Binder design against 7,8-dihydroneopterin aldolase

The target was 7,8-dihydroneopterin aldolase from a Gemmatimonadota bacterium.

Target sequence: MQCEGPDVDRIILPEMPLRARVGVSAEERASEQEIFVDVELGLDLRPAGTSDDFGLTVDYEAVCEAVAAVARSRPFALIEAIAEECARVVLTAFAVEEVRVRVRKPGALRSRGVPYAAVEVLRRRG

Starting binder sequence: GETVELLRIESLRVTAEPRESYGRRYLKVIVSADGESRVLFSEVRNLRDEYAAAFRENLDDFLREAARDPRARREAFARVEEYRAEIAAQ

Backbone model:
Amino acid sequence: MQCEGPDVDRIILPEMPLRARVGVSAEERASEQEIFVDVELGLDLRPAGTSDDFGLTVDYEAVCEAVAAVARSRPFALIEAIAEECARVVLTAFAVEEVRVRVRKPGALRSRGVPYAAVEVLRRRG
Amino acid sequence: GETVELLRIESLRVTAEPRESYGRRYLKVIVSADGESRVLFSEVRNLRDEYAAAFRENLDDFLREAARDPRARREAFARVEEYRAEIAAQ
């Protein structure tokens, strides 16, 4: 699938396993469930890549921590809200031009034979 | 780092925790009220004014969400900014 946004390089942080209390019902929100979060960070990687200088790139371990902190912060009714808050914290804390966040909740539609539900948001600075 | 309670007024609670990753220092701030929490994250020595402004805008938004009393919101905002400056000076 081709990206529709500006042509920028990306850092890819795939399949972060996180614990979250998420669901429309109070019973679902009472206990932690495993979700998976993908994050793609859009920024020009040439400065860091040509200099081998950590100061010119994003600390993606810190990005993972920020995303994990959002997932742990409170119960959520919607995985859309998790995705939105993850995007917001990343754009606030890190020098990236855009962020793509995908949140997958396994087993959410098991009764329908659908193995998971997922949402994906793309958010840009500005 | 240690979680510090910066302010508690009625149902409003604000905590902060210094974090460190690869020699860079970050501040995690949690604004809570009535069982609901919101998370802010900021590199302590911000290299661009636009990121500091975004942090402050989000902090203000979360405080308005968490507390109706404007005095409590102003005090919480000031305490977060003071603490961020203290950590930055270390």

All structures and binding outcomes here were predicted by computer, and none was measured.

Round 1 gave the binder R19H+R24S, and the predicted complex was far less stable. On adjacent binder strands, Arg19 had formed a salt bridge with target Glu65, while Arg24 had hydrogen-bonded to the target backbone at Phe54 and Thr57. The variant could not be docked reliably. The shorter, largely uncharged side chains probably could not reproduce those links, though either replacement could have been responsible.

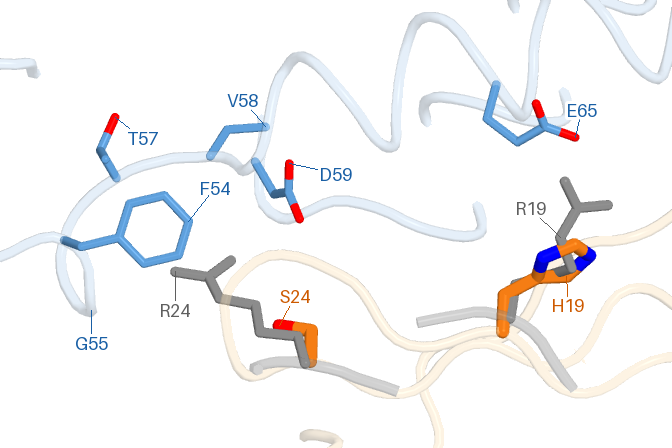
R19H+R24S overlaid on the earlier pose near target Phe54, Thr57, Asp59 and Glu65, with old side chains gray, new ones orange and target residues blue. Dashes in these pictures mark polar contacts in a single prediction; the text goes by what most predictions agree on, which may be fewer bonds.

In round 2, R24L+N58Y appeared highly detrimental to predicted binding, and no dependable pose emerged. Leucine could not donate the hydrogen bonds of binder Arg24. Tyrosine may also have been too bulky for the binder's first helix, where Asn58 had hydrogen-bonded to target Arg88 and Thr92.

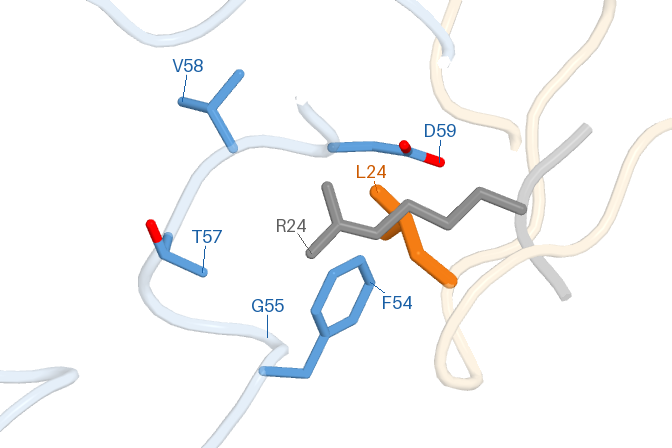
R24L beside target Phe54, Thr57 and Asp59.

Introducing F41I+N58M in round 3 brought a steep decline in predicted binding and left the binder's position uncertain. Phe41, on its fourth strand, had rested against target Glu65, Ala66, Ala93 and Phe94. Isoleucine perhaps covered this mostly nonpolar patch poorly, while methionine gave up the amide of binder Asn58.

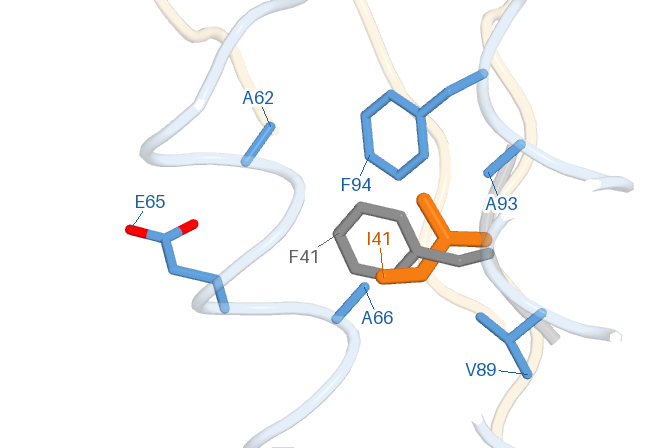
F41I among target Glu65, Ala66, Ala93 and Phe94.

Round 4's K28R+D61N left the modelled hold far looser, with no trustworthy pose. Binder Lys28 had sat near the like-charged target Arg72, and arginine preserved that positive charge. Asparagine removed the charge with which binder Asp61 had paired with target Arg88, so the pair plausibly kept a repulsion and lost an attraction.

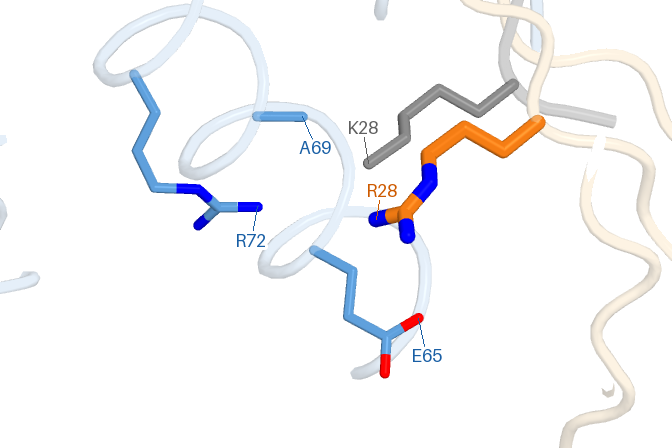
K28R near target Glu65, Ala69 and Arg72.

With E36L+S37E in round 5, the complex was predicted to be much less stable and could not be modelled with confidence. On the binder's fourth strand, Glu36 had only grazed target Arg74, and Ser37 had hydrogen-bonded to it through the backbone. Since glutamate could in principle keep a backbone bond, the contacts offered no clear explanation.

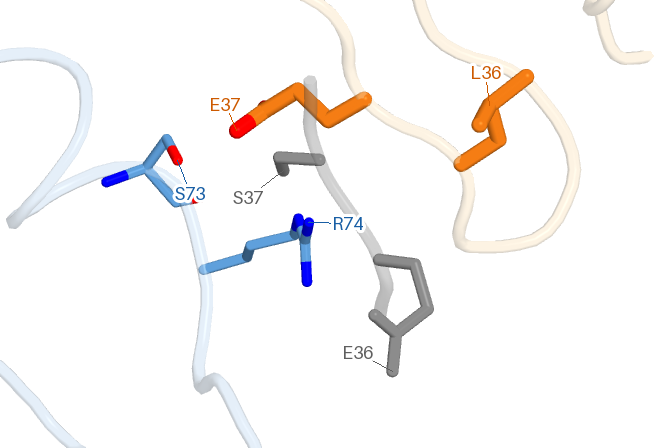
E36L+S37E beside target Ser73 and Arg74.

In round 6, K28L appeared highly beneficial to predicted binding, and the variant became the incumbent. Leucine, on the binder's third strand, packed against target Ala69 and removed the positive charge near target Arg72. Binder Ser37 gained a hydrogen bond to the backbone of target Ser73, and binder Val39 reached target Arg88 and Val89, although binder Asn58 lost its bond to target Thr92. Trading repulsion for nonpolar contact probably let the sheet sit better on the target helix.

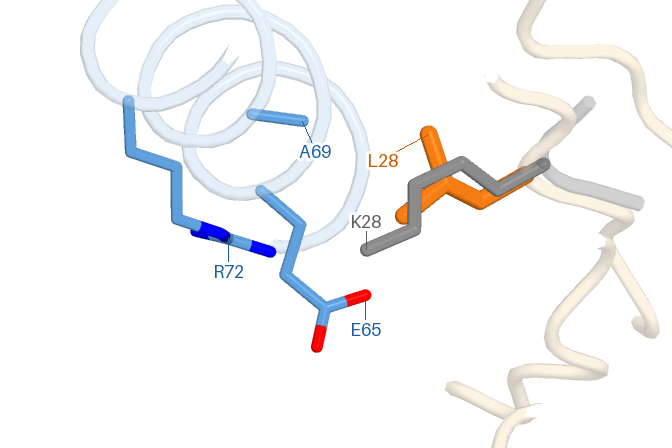
K28L near target Glu65, Ala69 and Arg72.

Introducing F41M into this incumbent in round 7 produced a large drop in predicted binding, with no reliable docking. Binder Phe41 had been lying across target Ala62, Ala66, Ala93 and Phe94. Because the replacement came alone, it suggested that this patch needed a broad, rigid ring, for which a flexible nonpolar chain was a poor substitute.

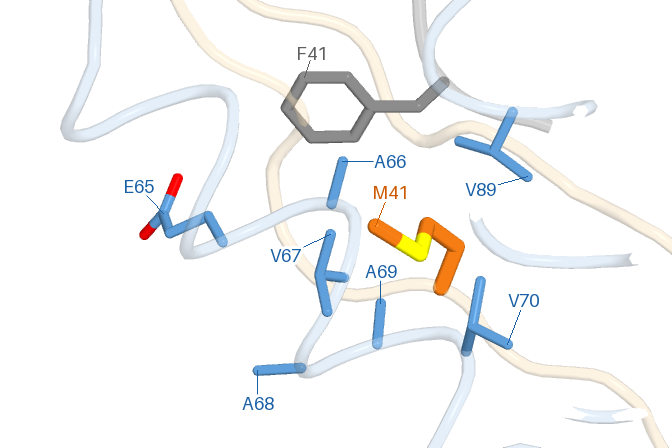
F41M overlaid on the earlier pose near target Ala66, Ala69, Val70 and Val89.

Round 8's R19Q+R38M greatly loosened the modelled hold and left the pose unresolved. Binder Arg19 and Arg38 had formed salt bridges with target Glu65 and Glu85, respectively. Each had also been near a target arginine, but any relief from repulsion apparently failed to offset the combined loss.

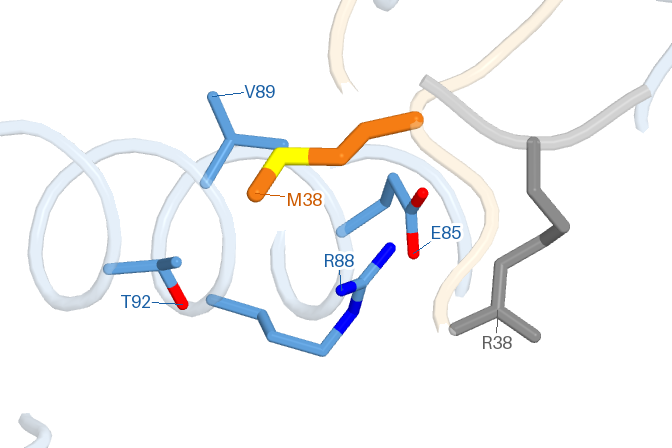
R38M near target Glu85, Arg88 and Val89.

Once the binder acquired L40W+Y51A in round 9, the predicted complex was far less stable, and its arrangement was uncertain. Tyr51, on the binder's first helix, had packed against target Phe94, Ala95 and Arg125, a surface alanine was unlikely to cover. Binder Leu40 had only brushed target Arg88, but a bulky tryptophan there might have caused crowding.

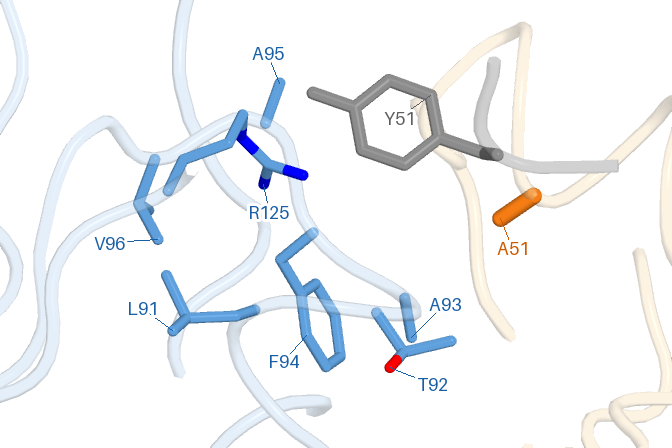
Y51A near target Phe94, Ala95 and Arg125.

In round 10, R38L+V39L appeared very harmful to predicted binding and yielded no credible pose. The first replacement again removed the charge facing target Glu85. The second enlarged binder Val39, which had nestled against target Ala69, Val70 and Val89, and may have spoiled a close fit.

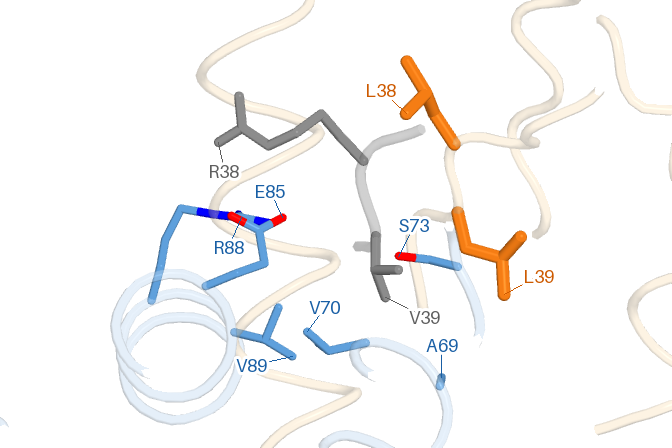
R38L+V39L overlaid on the earlier pose near target Ala69, Val70, Glu85 and Val89.

Introducing E10G+Y51F in round 11 improved predicted binding, and both replacements joined K28L in the incumbent. Binder position 10, in a loop, made no lasting target contact before or after. Binder Phe51 kept the tyrosine's contacts with target Phe94, Ala95 and Arg125, suggesting that the hydroxyl was dispensable, while binder Val39 lost touch with target Val89. These contacts did not explain the gain, and neither replacement could be credited alone.

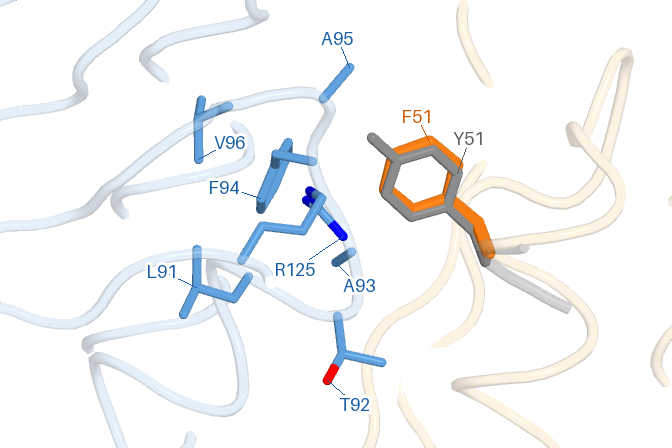
Y51F near target Phe94, Ala95 and Arg125.

Round 12's S21R+R24E left the modelled hold much looser than the incumbent's, without a convincing pose. Binder Ser21 had hydrogen-bonded to target Asp59, and binder Arg24 had lain against the same residue. Glutamate at 24 would bring like charges together and forfeit the bonds to the target backbone, which an arginine at 21 apparently could not make up for.

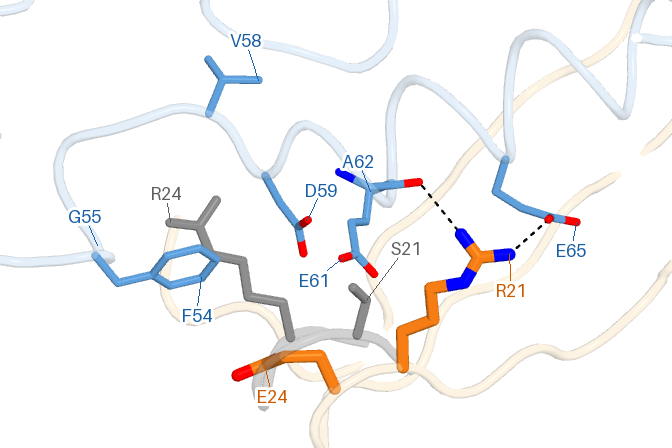
S21R+R24E near target Phe54, Asp59, Glu61 and Glu65.

With R48I+N58Q in round 13, the predicted complex was less stable. Binder Arg48, in a loop, had skimmed target Ala95, and isoleucine made no consistent contact. Binder Gln58 packed on target Arg88 and Thr92 but hydrogen-bonded to the former, whereas Asn58 had bonded to the latter. The shorter amide may have fitted better, though its effect was not isolated.

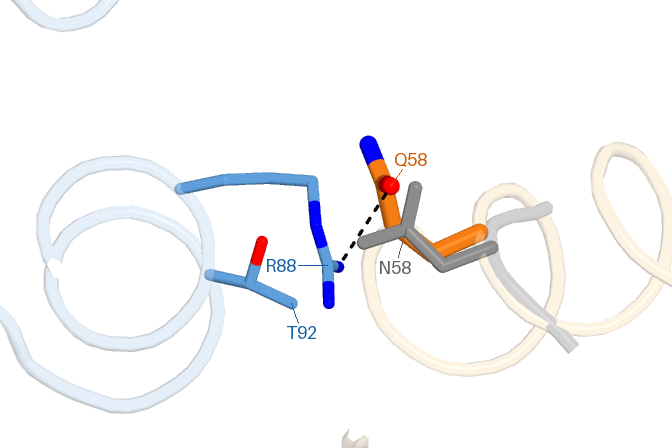
N58Q beside target Arg88 and Thr92.

In round 14, S21N+Y22F appeared detrimental to predicted binding. Binder Asn21 still touched target Asp59 but hydrogen-bonded to target Glu65 instead. In the adjoining binder loop, Phe22 kept the tyrosine's packing on target Phe54 and Glu61. The lost bond to Asp59 was a plausible cause, although the missing tyrosine hydroxyl could also have mattered.

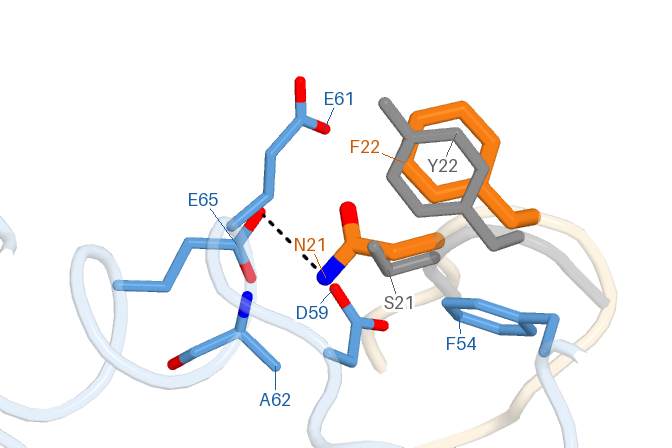
S21N+Y22F near target Phe54, Asp59, Glu61 and Glu65.

Introducing S42Y in round 15 lowered predicted binding. Ser42, on the binder's fourth strand, had made only glancing contact with target Ala93, and tyrosine found no steady partner. Binder Arg38 and Val39 picked up target contacts while binder Phe62 came away from target Arg88. These shifts did not clearly account for the decline.

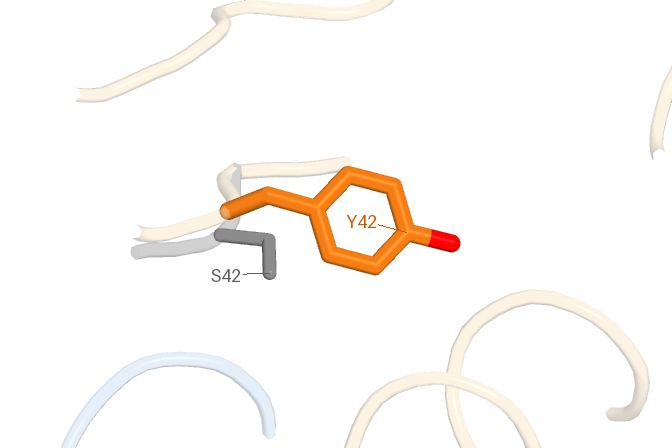
S42Y, with no target residue near enough to be drawn.

Round 16's Y22D+F41Y made the modelled hold far looser. Binder Asp22 lost the ring's packing on target Phe54 and Glu61 and placed a negative charge beside target Asp59 and Glu61. Binder Tyr41 gained a hydrogen bond to target Glu65 and stayed on Ala66 and Phe94, but lost Ala62 and Ala93. Repulsion and reduced packing could both have contributed.

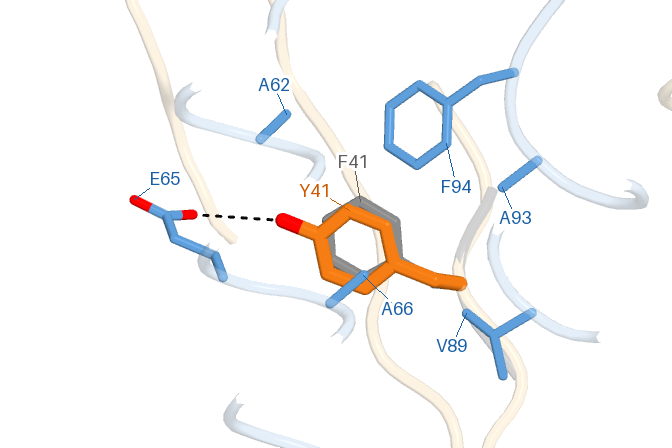
F41Y among target Ala62, Glu65, Ala66, Ala93 and Phe94.

After R19K+Y26R in round 17, the complex was predicted to be less stable. Binder Lys19 still touched target Glu65 but lost the salt bridge, and remained near target Arg72. On the binder's third strand, Arg26 turned the tyrosine's hydrogen bond with target Asp59 into a salt bridge. However, binder Arg24 lost its bonds to the target backbone at Phe54 and Thr57, which may have outweighed that and other new contacts.

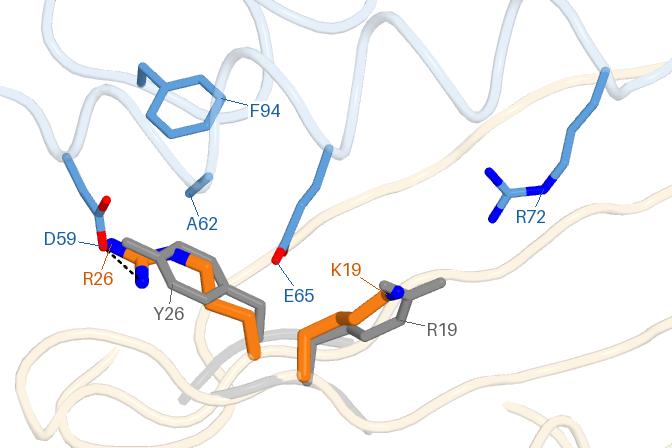
R19K+Y26R near target Asp59, Ala62, Glu65 and Arg72.

In round 18, R19F+S42T appeared inconsequential for predicted binding and was not kept. Binder Phe19 exchanged the salt bridge with target Glu65 for packing on target Glu61, Ala62 and Glu65, and shed the repulsion from target Arg72. Binder Thr42 made no stable contact, and the binder's links to target Arg74 through Glu36 and Ser37 were lost. Gains and losses seemed to cancel, suggesting that the Arg19 salt bridge was replaceable.

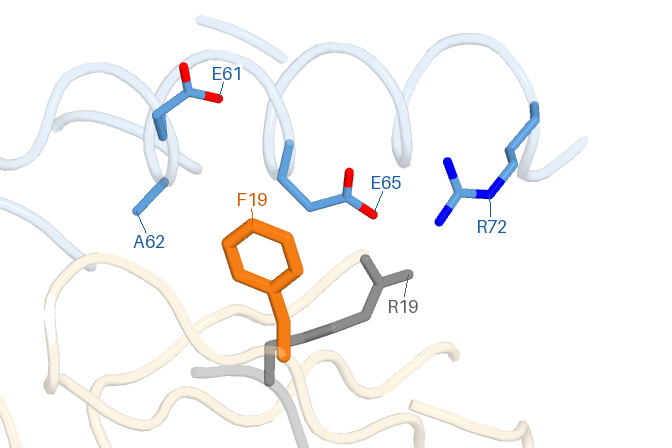
R19F against target Glu61, Ala62, Glu65 and Arg72.

Introducing S37N in round 19 brought no appreciable shift in predicted binding, so the incumbent stood. Like serine, binder Asn37 packed on target Ser73, hydrogen-bonded to its backbone and kept its own backbone bond to target Arg74. Either small, neutral polar residue seemed adequate.

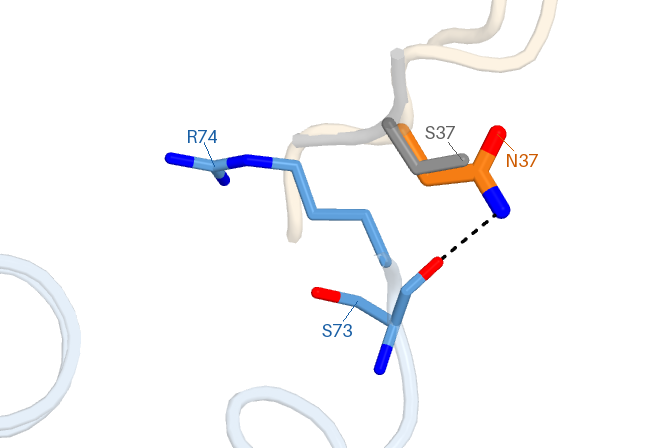
S37N beside target Ser73 and Arg74.

The best design was the round 11 variant, carrying E10G+K28L+Y51F. It was predicted to bind far better than the starting binder, with a confidently modelled interface.

Final binder sequence: GETVELLRIGSLRVTAEPRESYGRRYLLVIVSADGESRVLFSEVRNLRDEFAAAFRENLDDFLREAARDPRARREAFARVEEYRAEIAAQ

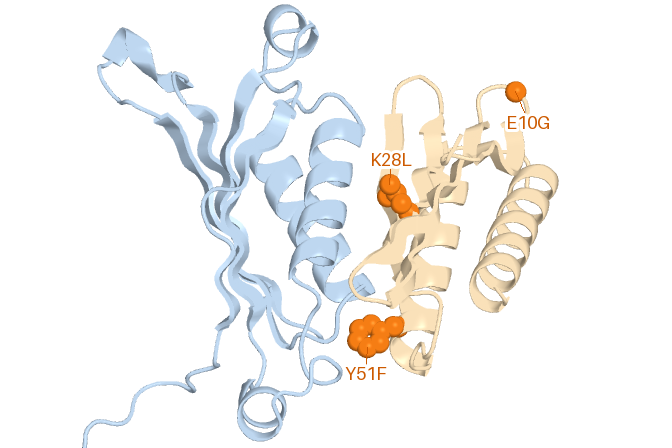
The final complex, with the target pale blue, the binder pale orange and the side chains that differ from the start as orange spheres.

Overall, the predictions favored a nonpolar center with polar contacts around it. The clearest evidence, from single replacements, supported leucine at binder position 28, against target Ala69 and near Arg72, and phenylalanine at 41, over target Ala62, Ala66, Ala93 and Phe94. Paired replacements more tentatively supported a compact valine at 39, against target Ala69 and Val70, and aromatic rings at 22, by target Phe54, and at 51, by target Phe94, Ala95 and Arg125.

Among the binder's polar residues, the predictions favored keeping Ser21, Arg24 and Tyr26 around target Asp59 and the neighboring backbone, Arg38 opposite target Glu85, and Asn58 at target Thr92, although none was tested alone. Binder position 37 accepted serine or asparagine, and position 19 appeared to accept arginine or phenylalanine. The binder features to avoid, on these predictions, were positive charge at 28, acidic side chains at 22 or 24, loss of the ring at 41, and a bulky residue at 42.